A nanobody against a Leptospira leucine-rich repeat protein

The target was a leucine-rich repeat protein from Leptospira, possibly a single domain of it: MDSFDFLSYLSNQIVTLFLGPTNSKKPNLRFLETFRNLRDLQIDGHNKNIEVISKLLEIQNLTLRSITSLDISFLSFLEELKNLNIKLGGISDLSAISGMKRIQYLELWQIRKLEDIGVISSLQGLREFFLQSLPNVSKIPSLEKSENLKTIRLENMKGLKDFKFLSDAPALEKFIFVDSNSQDPKDLLPLFKNKSLKEARVGFGSDKKNKVFRDYLNQYNLIECW

The starting binder was a nanobody of 113 residues: QVQLQESGGGLVQAGGSLRLSCAASGNKYPLPNMGWYRQAPGKEREFVAAIPKDILIAYADSVKGRFTISRDNAKNTVYLQMNSLKPEDTAVYYCASLDKGYWGQGTQVTVSS

Backbone model:
């Protein structure tokens, strides 16, 4: 496999880097160590020496797609991280991001082994999160300390049954839940105990259920999101 | 000999868009490590974007989010889509091989306020 060492003369000028998938599963990420000015990084399927990212202290936006490594402790060094996207792959432990105060956006998509997302309650700067197709996540932690969280987006969350976290989120303004095929409208009644909520939309995959939920919105004088 | 020919430059109002093309000819083998640079009057040539080996895409800070590099290997052509153009984007834009030292002649982009 060819190296990317020839890019070293540009290391001070490159701030955005997307590394897509290759036919080889073994590109060495060590070349990233010279790119100290990176602010935006996306890596798709490349695990070898991924810990080098711990040296890239200016990263603000990170996407990890199809990452099979179970050790993401390198994330704890990224004190400037604002937007984190984790998509596919085998990551099952998010404890490395616990208490990171600058994370404003968290997106988790199709991470089959992920069960525990309790770390979300520790992200004090969080403004929005989007959870999509996480089949083994059955609980979202209390959000009563999530003082900046304004938007929650959910999609296809088959295992999620307890929605009491919606009532406790003190700054929540918008709630969207698409492909809510495993829930009934009454399961979401805690949403209407929330005093900061301004708009919501839930798609239950049934005209009958959708109508029941819209009737709840009307009863509580809330706008349906689009 | 290997030639890189830029096209698509011109005069455009601020906020507008242009798409630059760089057609390669005369190369016996593919040129995998292509990119764009620019040079404004009185300034040093600066890096804009690169697409080495079709698997890595890199941008300079001044253009991230506004410019998109892509390529069509069947046409032996590299593109730079430039959106939300600003007067400070005014420059001669050069296509280059990042590792082989081939450069195009440049195409002028002028962004008026």
């Amino acid at each position: 496999m060819d190296s990317f060492d020839f890019l070293s003369y540009l290391s001070n000028q490159i701030v955005t880097l997307f590394l897509g998938p290759t036919n080889s599963k073994k590109p060495n990420l060590r070349f990233l160590e010279t790119f100290r000015n990176l602010r935006d990084l996306q890596i798709d399927g490349h695990n070898k020496n991924i810990e080098v990212i711990s040296k890239l202290l200016e990263i603000q936006n990170l996407t990890l797609r199809s990452i099979t490594s179970l050790d993401i402790s390198f994330l704890s060094f990224l004190e400037e991280l604002k937007n984190l996207n984790i998509k596919l792959g085998g990551i099952s432990d998010l404890s490395a991001i616990s208490g990171m105060k600058r994370i404003q956006y968290l997106e988790l998509w199709q991470i089959r082994k992920l069960e525990d997302i309790g770390v979300i309650s520790s992200l004090q700067g969080l403004r929005e999160f989007f959870l999509q197709s996480l089949p083994n996540v059955s609980k979202i932690p209390s959000l009563e300390k999530s003082e900046n969280l304004k938007t929650i987006r959910l999609e296809n969350m088959k295992g999620l049954k307890d929605f009491k976290f919606l009532s406790d989120a003190p700054a929540l303004e918008k709630f969207i839940f698409v492909d809510s095929n495993s829930q009934d409208p009454k399961d979401l009644l805690p949403l209407f105990k929330n005093k900061s909520l301004k708009e919501a939309r839930v798609g239950f995959g049934s005209d009958k259920k959708n109508k029941v939920f819209r009737d709840y919105l009307n009863q509580y004088n809330l706008i349906e999101c689009w | 000999q290997v030639q890189l020919q830029e096209s698509g430059g011109g005069l455009v109002q601020a906020g507008g868009s242009l798409r630059l093309s760089c057609a390669a000819s005369g190369n016996k083998y593919p040129l995998p490590n292509m990119g764009w640079y620019r040079q404004a009057p009185g300034k040093e040539r600066e890096f804009v974007a690169a697409i080495p080996k079709d698997i890595l895409i890199a941008y300079a800070d001044s253009v991230k989010g506004r410019f998109t590099i892509s390529r069509d290997n069947a046409k032996n052509t590299v593109y730079l889509q430039m959106n939300s153009l600003k007067p400070e984007d005014t420059a001669v834009y050069y296509c280059a091989s990042l590792d082989k030292g081939y450069w195009g002649q440049g195409t002028q982009v002028t962004v008026s306020s």

The site lay near the target's N-terminus, where a helix carrying Phe6, Leu7, Tyr9 and Leu10 sat beside a strand running from Val15 to Leu19. The binder's CDR2 paired with that strand and the adjoining loop through backbone hydrogen bonds. Binder residues from all three CDRs and the framework met the helix, and the framework's Asp61 and Lys64 formed salt bridges with the target's Arg39 and Asp40. Numbering is sequential along each chain and follows no antibody scheme.

Every structure here was a computer model, and every effect on binding was computed from those models rather than measured. Each variant was made from, and compared with, the best design so far, called the baseline.

1. Lys53Leu, in CDR2, was predicted to bind far worse. The lysine had rested against the target's Asp2 and Phe4 and donated a hydrogen bond to the backbone of Ser3. Leucine has no side-chain donor, which may explain why the variant could not be placed reliably on the target.

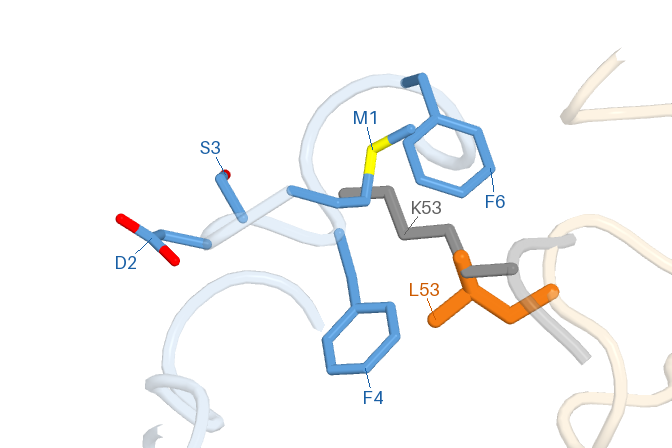
Lys53Leu beside target Asp2, Ser3 and Phe4, with the old side chain in gray, the new one in orange and target residues in blue. Each close-up shows one of several predicted models, with close polar atoms joined by dashes; the text goes by what most predictions agree on, which may be fewer bonds.

2. Tyr59Trp, also in CDR2, was predicted to bind worse. Tyr59 had made backbone hydrogen bonds with the target's Val15 and Thr16 and laid its side chain against Thr16. With tryptophan the binding mode became uncertain, perhaps because the larger ring fitted poorly beside the paired backbones.

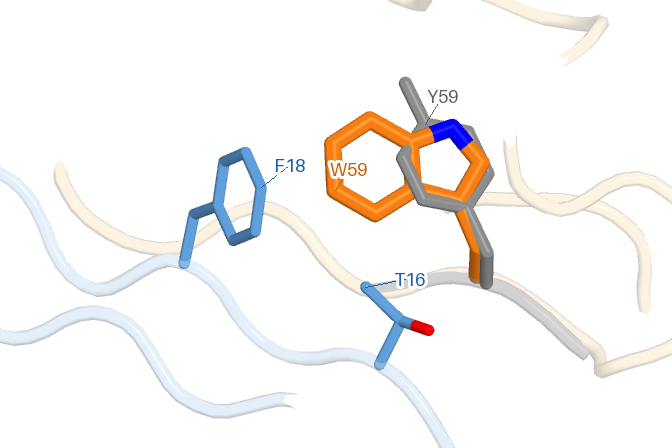
Tyr59Trp with target Thr16 and Phe18.

3. Lys28Glu, in CDR1, was predicted to bind better and became the baseline. Neither residue kept up any contact with the target, so the contacts did not explain the gain. Reversing the charge might have altered long-range electrostatics or the loop's shape, but that was conjecture.

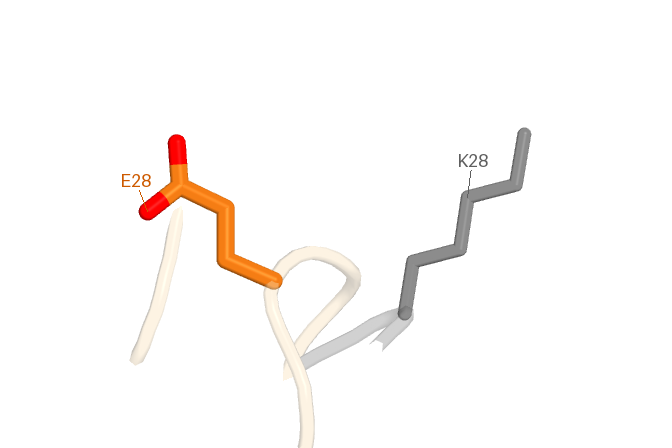
Lys28Glu, with no target residue near enough to be drawn.

4. Tyr59His was predicted to bind far worse. The tyrosine's pairing with target Val15 and Thr16 gave way to an arrangement too uncertain to interpret. Since a larger ring and a smaller, more polar one had both lost ground, tyrosine's particular size and shape probably helped hold this backbone in register.

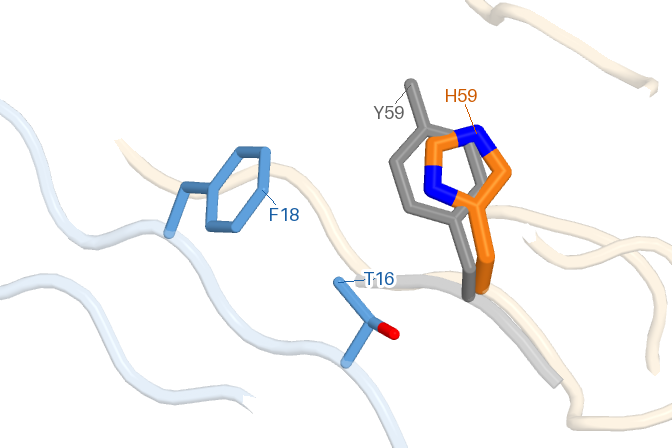
Tyr59His next to target Thr16 and Phe18.

5. Lys53Leu, now made alongside Glu28, was predicted to bind far worse here too. In this baseline the lysine touched the target's Met1 and Phe4 and still bonded to the Ser3 backbone. Leucine again left the complex poorly defined, supporting a need for a long side chain with a polar tip.

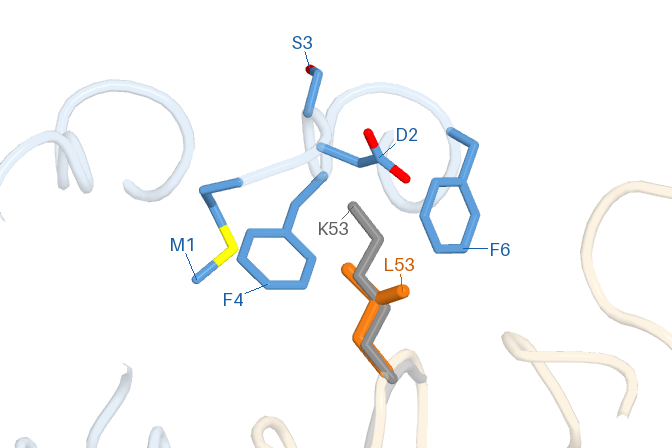
Lys53Leu near target Met1, Ser3 and Phe4.

6. Ile57Leu, in CDR2, was predicted to bind far worse. Ile57 had met the target's Phe18 with both its side chain and a backbone hydrogen bond, whereas the leucine variant had no dependable placement. The two residues are isomers, so shape was the likely issue: isoleucine branches at its beta carbon, which favors an extended, strand-like backbone.

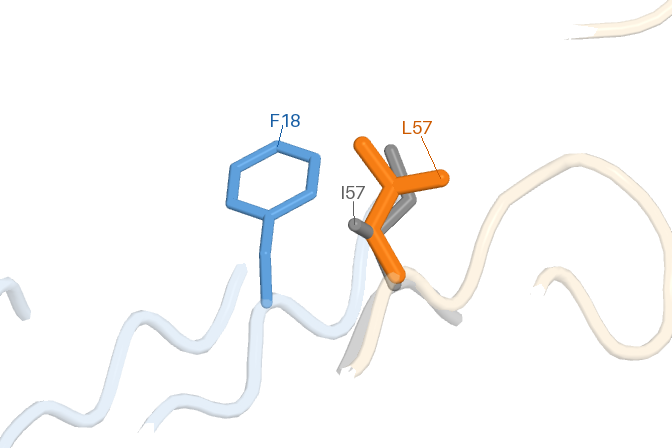
Ile57Leu against target Phe18.

7. With Ile57Met, the nanobody was predicted to bind far worse. The pairing with target Phe18 could no longer be established with confidence. Methionine is hydrophobic but flexible and, like leucine, lacks a beta branch, so greasiness alone appeared insufficient here.

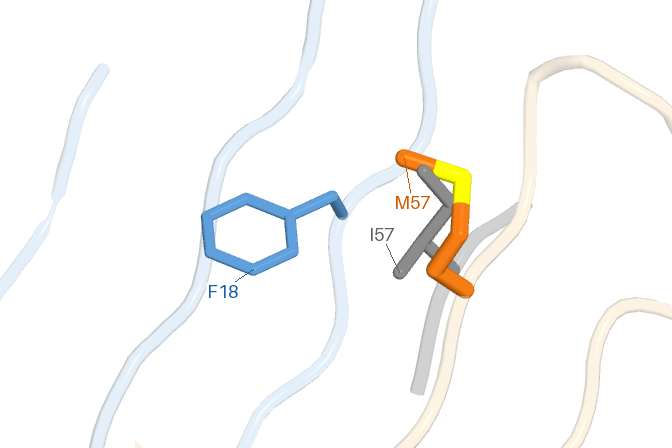
Ile57Met beside target Phe18.

8. Ile55Val, in CDR2, was predicted to bind about as well as the baseline, which kept its isoleucine. Valine preserved the backbone hydrogen bond to the target's Gly20 and the contact with Thr22, but no longer reached Phe4. That contact seemed dispensable as long as the residue stayed nonpolar and beta-branched.

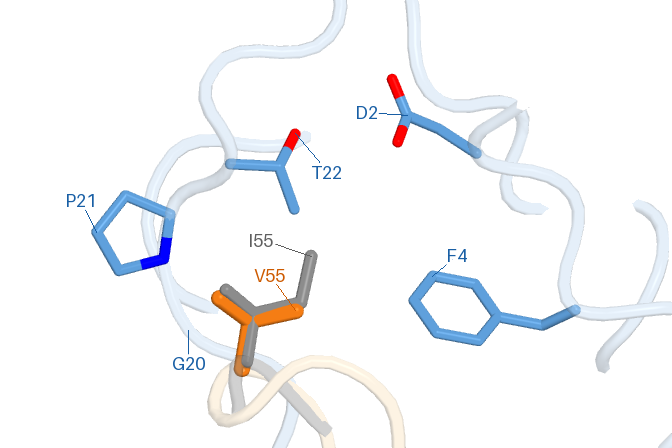
Ile55Val among target Phe4, Gly20, Pro21 and Thr22.

9. Leu56Val, one step along CDR2, was predicted to bind far worse. Leu56 had reached into a hydrophobic pocket lined by the target's Phe4, Leu7, Leu17, Leu19 and Phe31. Valine was probably too short to fill it, and no convincing complex emerged. Trimming one carbon had been tolerated next door, but was costly here.

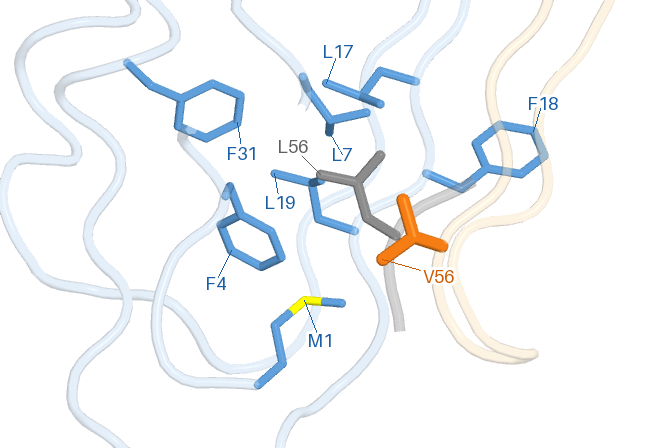
Leu56Val with target Phe4, Leu7, Leu17, Leu19 and Phe31.

10. Asn33Ile, in CDR1, was predicted to bind far worse. The asparagine had leaned on the target's Phe6, and with isoleucine the binder's position became doubtful. A nonpolar residue might seem a natural partner for a phenyl ring, and the contacts gave no clear reason for the loss, though the branched side chain may have crowded its neighbors.

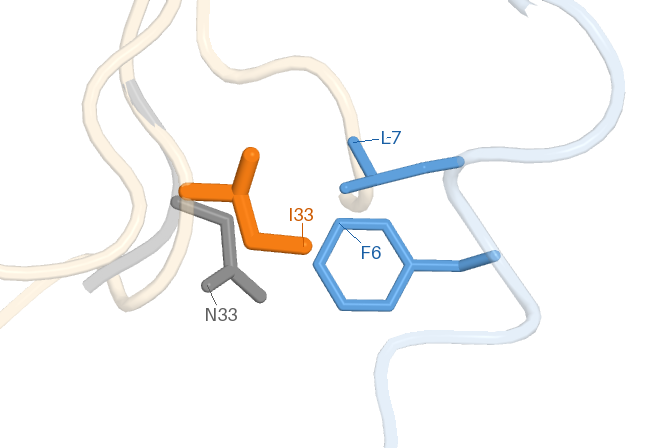
Asn33Ile, overlaid on the earlier design's pose, near target Phe6 and Leu7.

11. Ile55Asn was predicted to bind far worse. Isoleucine had touched target Phe4 and Thr22 and bonded to the Gly20 backbone, while asparagine yielded no trustworthy arrangement. Unlike valine, it gave up both nonpolar character and beta branching, and either could have mattered.

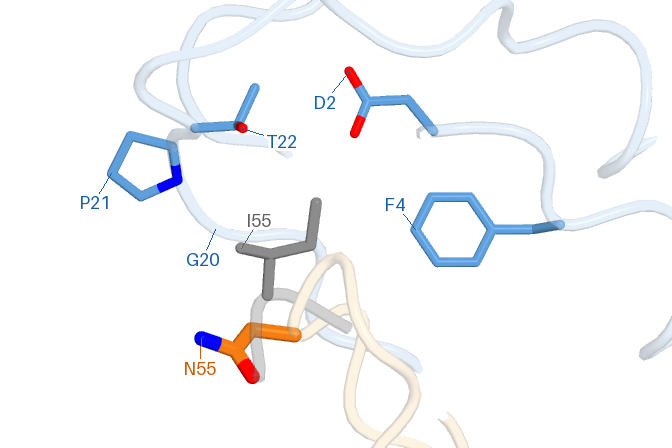
Ile55Asn, overlaid on the earlier design's pose, with target Phe4, Gly20 and Thr22.

12. Leu56Ser was predicted to bind far worse. A small hydroxyl-bearing side chain replaced the leucine that had occupied the pocket around target Leu17, Leu19 and Phe31, and the docking became unreliable. Serine presumably left a cavity and offered a polar group to nonpolar walls.

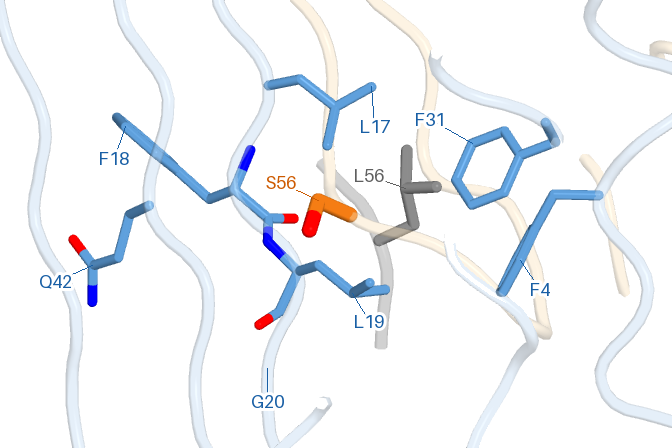
Leu56Ser, overlaid on the earlier design's pose, with target Phe4, Leu17, Leu19 and Phe31.

13. Leu98Ile, in CDR3, was predicted to bind far worse. Leu98 had lain against the target's Phe6 and used its backbone to hydrogen-bond with Tyr9. The isoleucine variant found no well-supported position. Moving the branch toward the backbone may have spoiled the fit against the helix, the reverse of the preference at position 57.

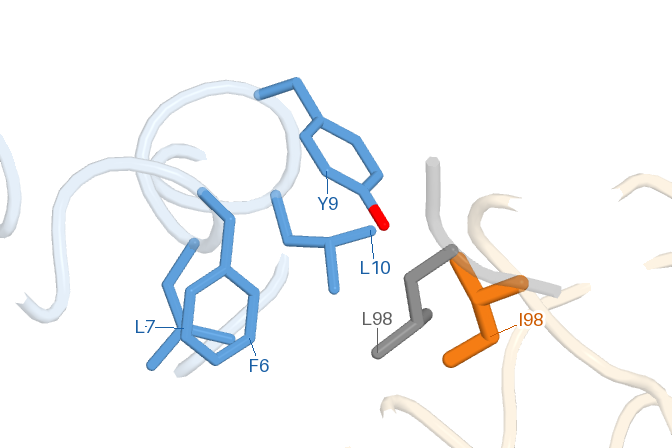
Leu98Ile beside target Phe6, Tyr9 and Leu10.

14. Pro52Val, in CDR2, was predicted to bind far better and became the baseline, with Glu28 retained. Valine touched the same target residues as proline, namely Phe4, Phe6 and Leu7, while the binder's Lys53 lost its contact with Phe4. New partners therefore did not account for the gain. Valine may have fitted this hydrophobic patch more snugly, or freed the backbone from proline's constraint.

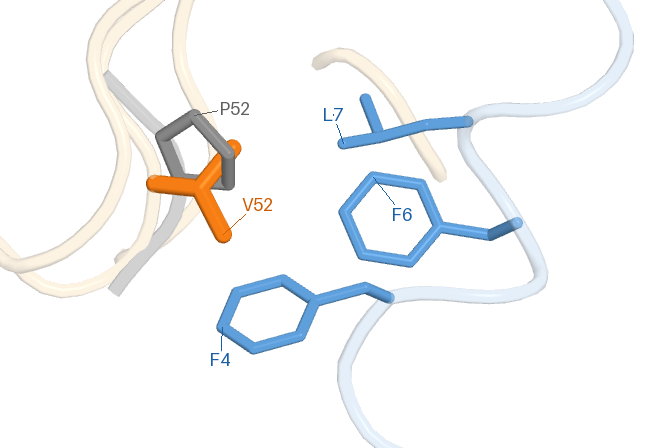
Pro52Val against target Phe4, Phe6 and Leu7.

15. Leu56Lys was predicted to bind far worse. Lysine had the length that valine and serine lacked, but entering leucine's pocket among target Leu7, Leu17 and Phe31 would have meant burying a charge. That likely explained why no clear binding mode remained.

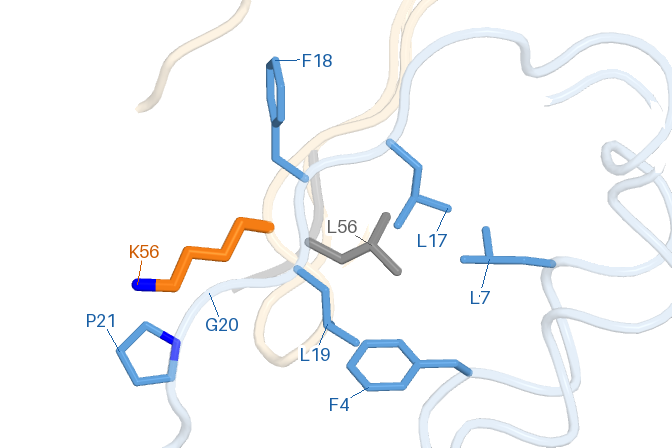
Leu56Lys, overlaid on the earlier design's pose, with target Phe4, Leu7, Leu17 and Leu19.

16. Val52His was predicted to bind far worse. Valine's contacts with target Phe4, Phe6 and Leu7 were replaced by an ill-defined interface. The patch had accommodated proline and preferred valine, both compact and nonpolar, so histidine was probably too bulky, too polar or both.

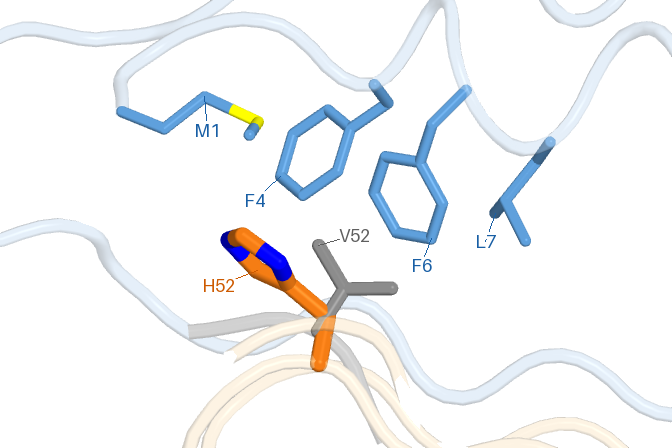
Val52His near target Phe4, Phe6 and Leu7.

17. Leu98Ala was predicted to bind far worse. Alanine held no lasting contact with the target, losing both the Phe6 contact and the backbone hydrogen bond to Tyr9. Together with the isoleucine result, this suggested that leucine's reach and shape helped position the CDR3 backbone.

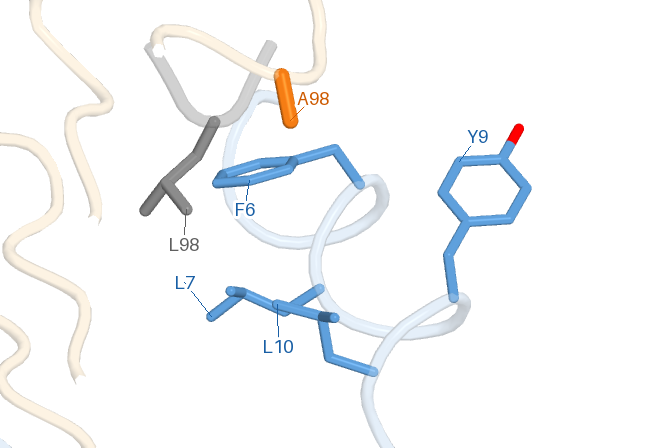
Leu98Ala with target Phe6, Tyr9 and Leu10.

18. Ala58Met, in CDR2, was predicted to bind worse. Alanine had touched only the target's Ile14, and methionine extended to Leu7, Leu17 and Phe35 as well. However, the binder's Val52 and Leu56 both lost Leu7, and its Leu98 lost Phe6. The longer side chain apparently gained its contacts by displacing more useful ones.

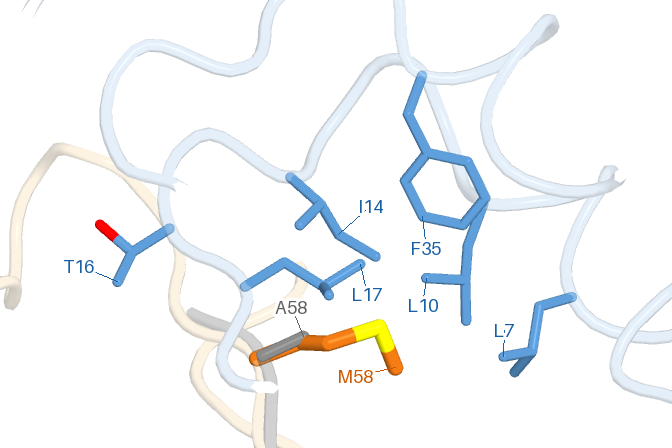
Ala58Met among target Leu7, Ile14, Leu17 and Phe35.

The best design overall was variant 14, which carried Lys28Glu and Pro52Val. It had a confidently modelled interface and was predicted to bind far better than the starting nanobody: QVQLQESGGGLVQAGGSLRLSCAASGNEYPLPNMGWYRQAPGKEREFVAAIVKDILIAYADSVKGRFTISRDNAKNTVYLQMNSLKPEDTAVYYCASLDKGYWGQGTQVTVSS

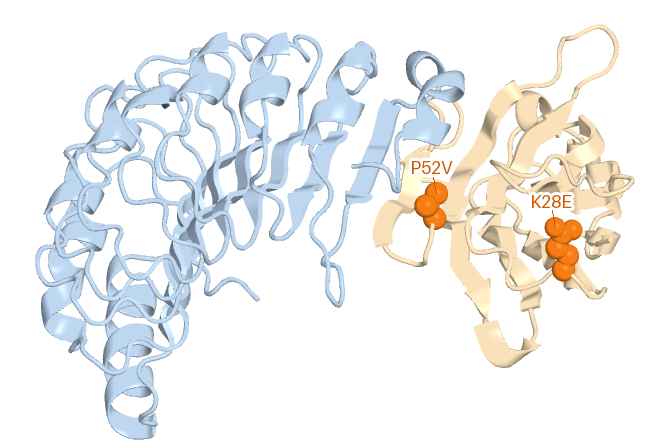
The whole final complex, with the target in pale blue, the binder in pale orange and the Glu28 and Val52 side chains as orange spheres.

Taken together, the predictions favored a CDR2 that paired with the target's strand while filling the hydrophobic surface beside it. In the binder, that meant leucine in the pocket at position 56, compact valine at 52, isoleucine or valine at 55, isoleucine at 57, small alanine at 58 and tyrosine at 59. They also favored Lys53 bonding to target Ser3, and Asn33 and Leu98 against target Phe6. Glutamate was preferred to lysine at 28, for reasons the contacts did not reveal. The framework's Tyr37 and Phe47 on the helix, and the salt bridges from Asp61 and Lys64, persisted but were never varied.

The predictions argued against shortening Leu56 or Leu98, putting polar or charged groups at 52, 55 or 56, removing the polar tip at 53, and adding bulk at 58 or 59. Even swapping leucine and isoleucine was costly at 57 and 98, so the modelled site appeared to demand side chains of a particular shape as well as a hydrophobic surface.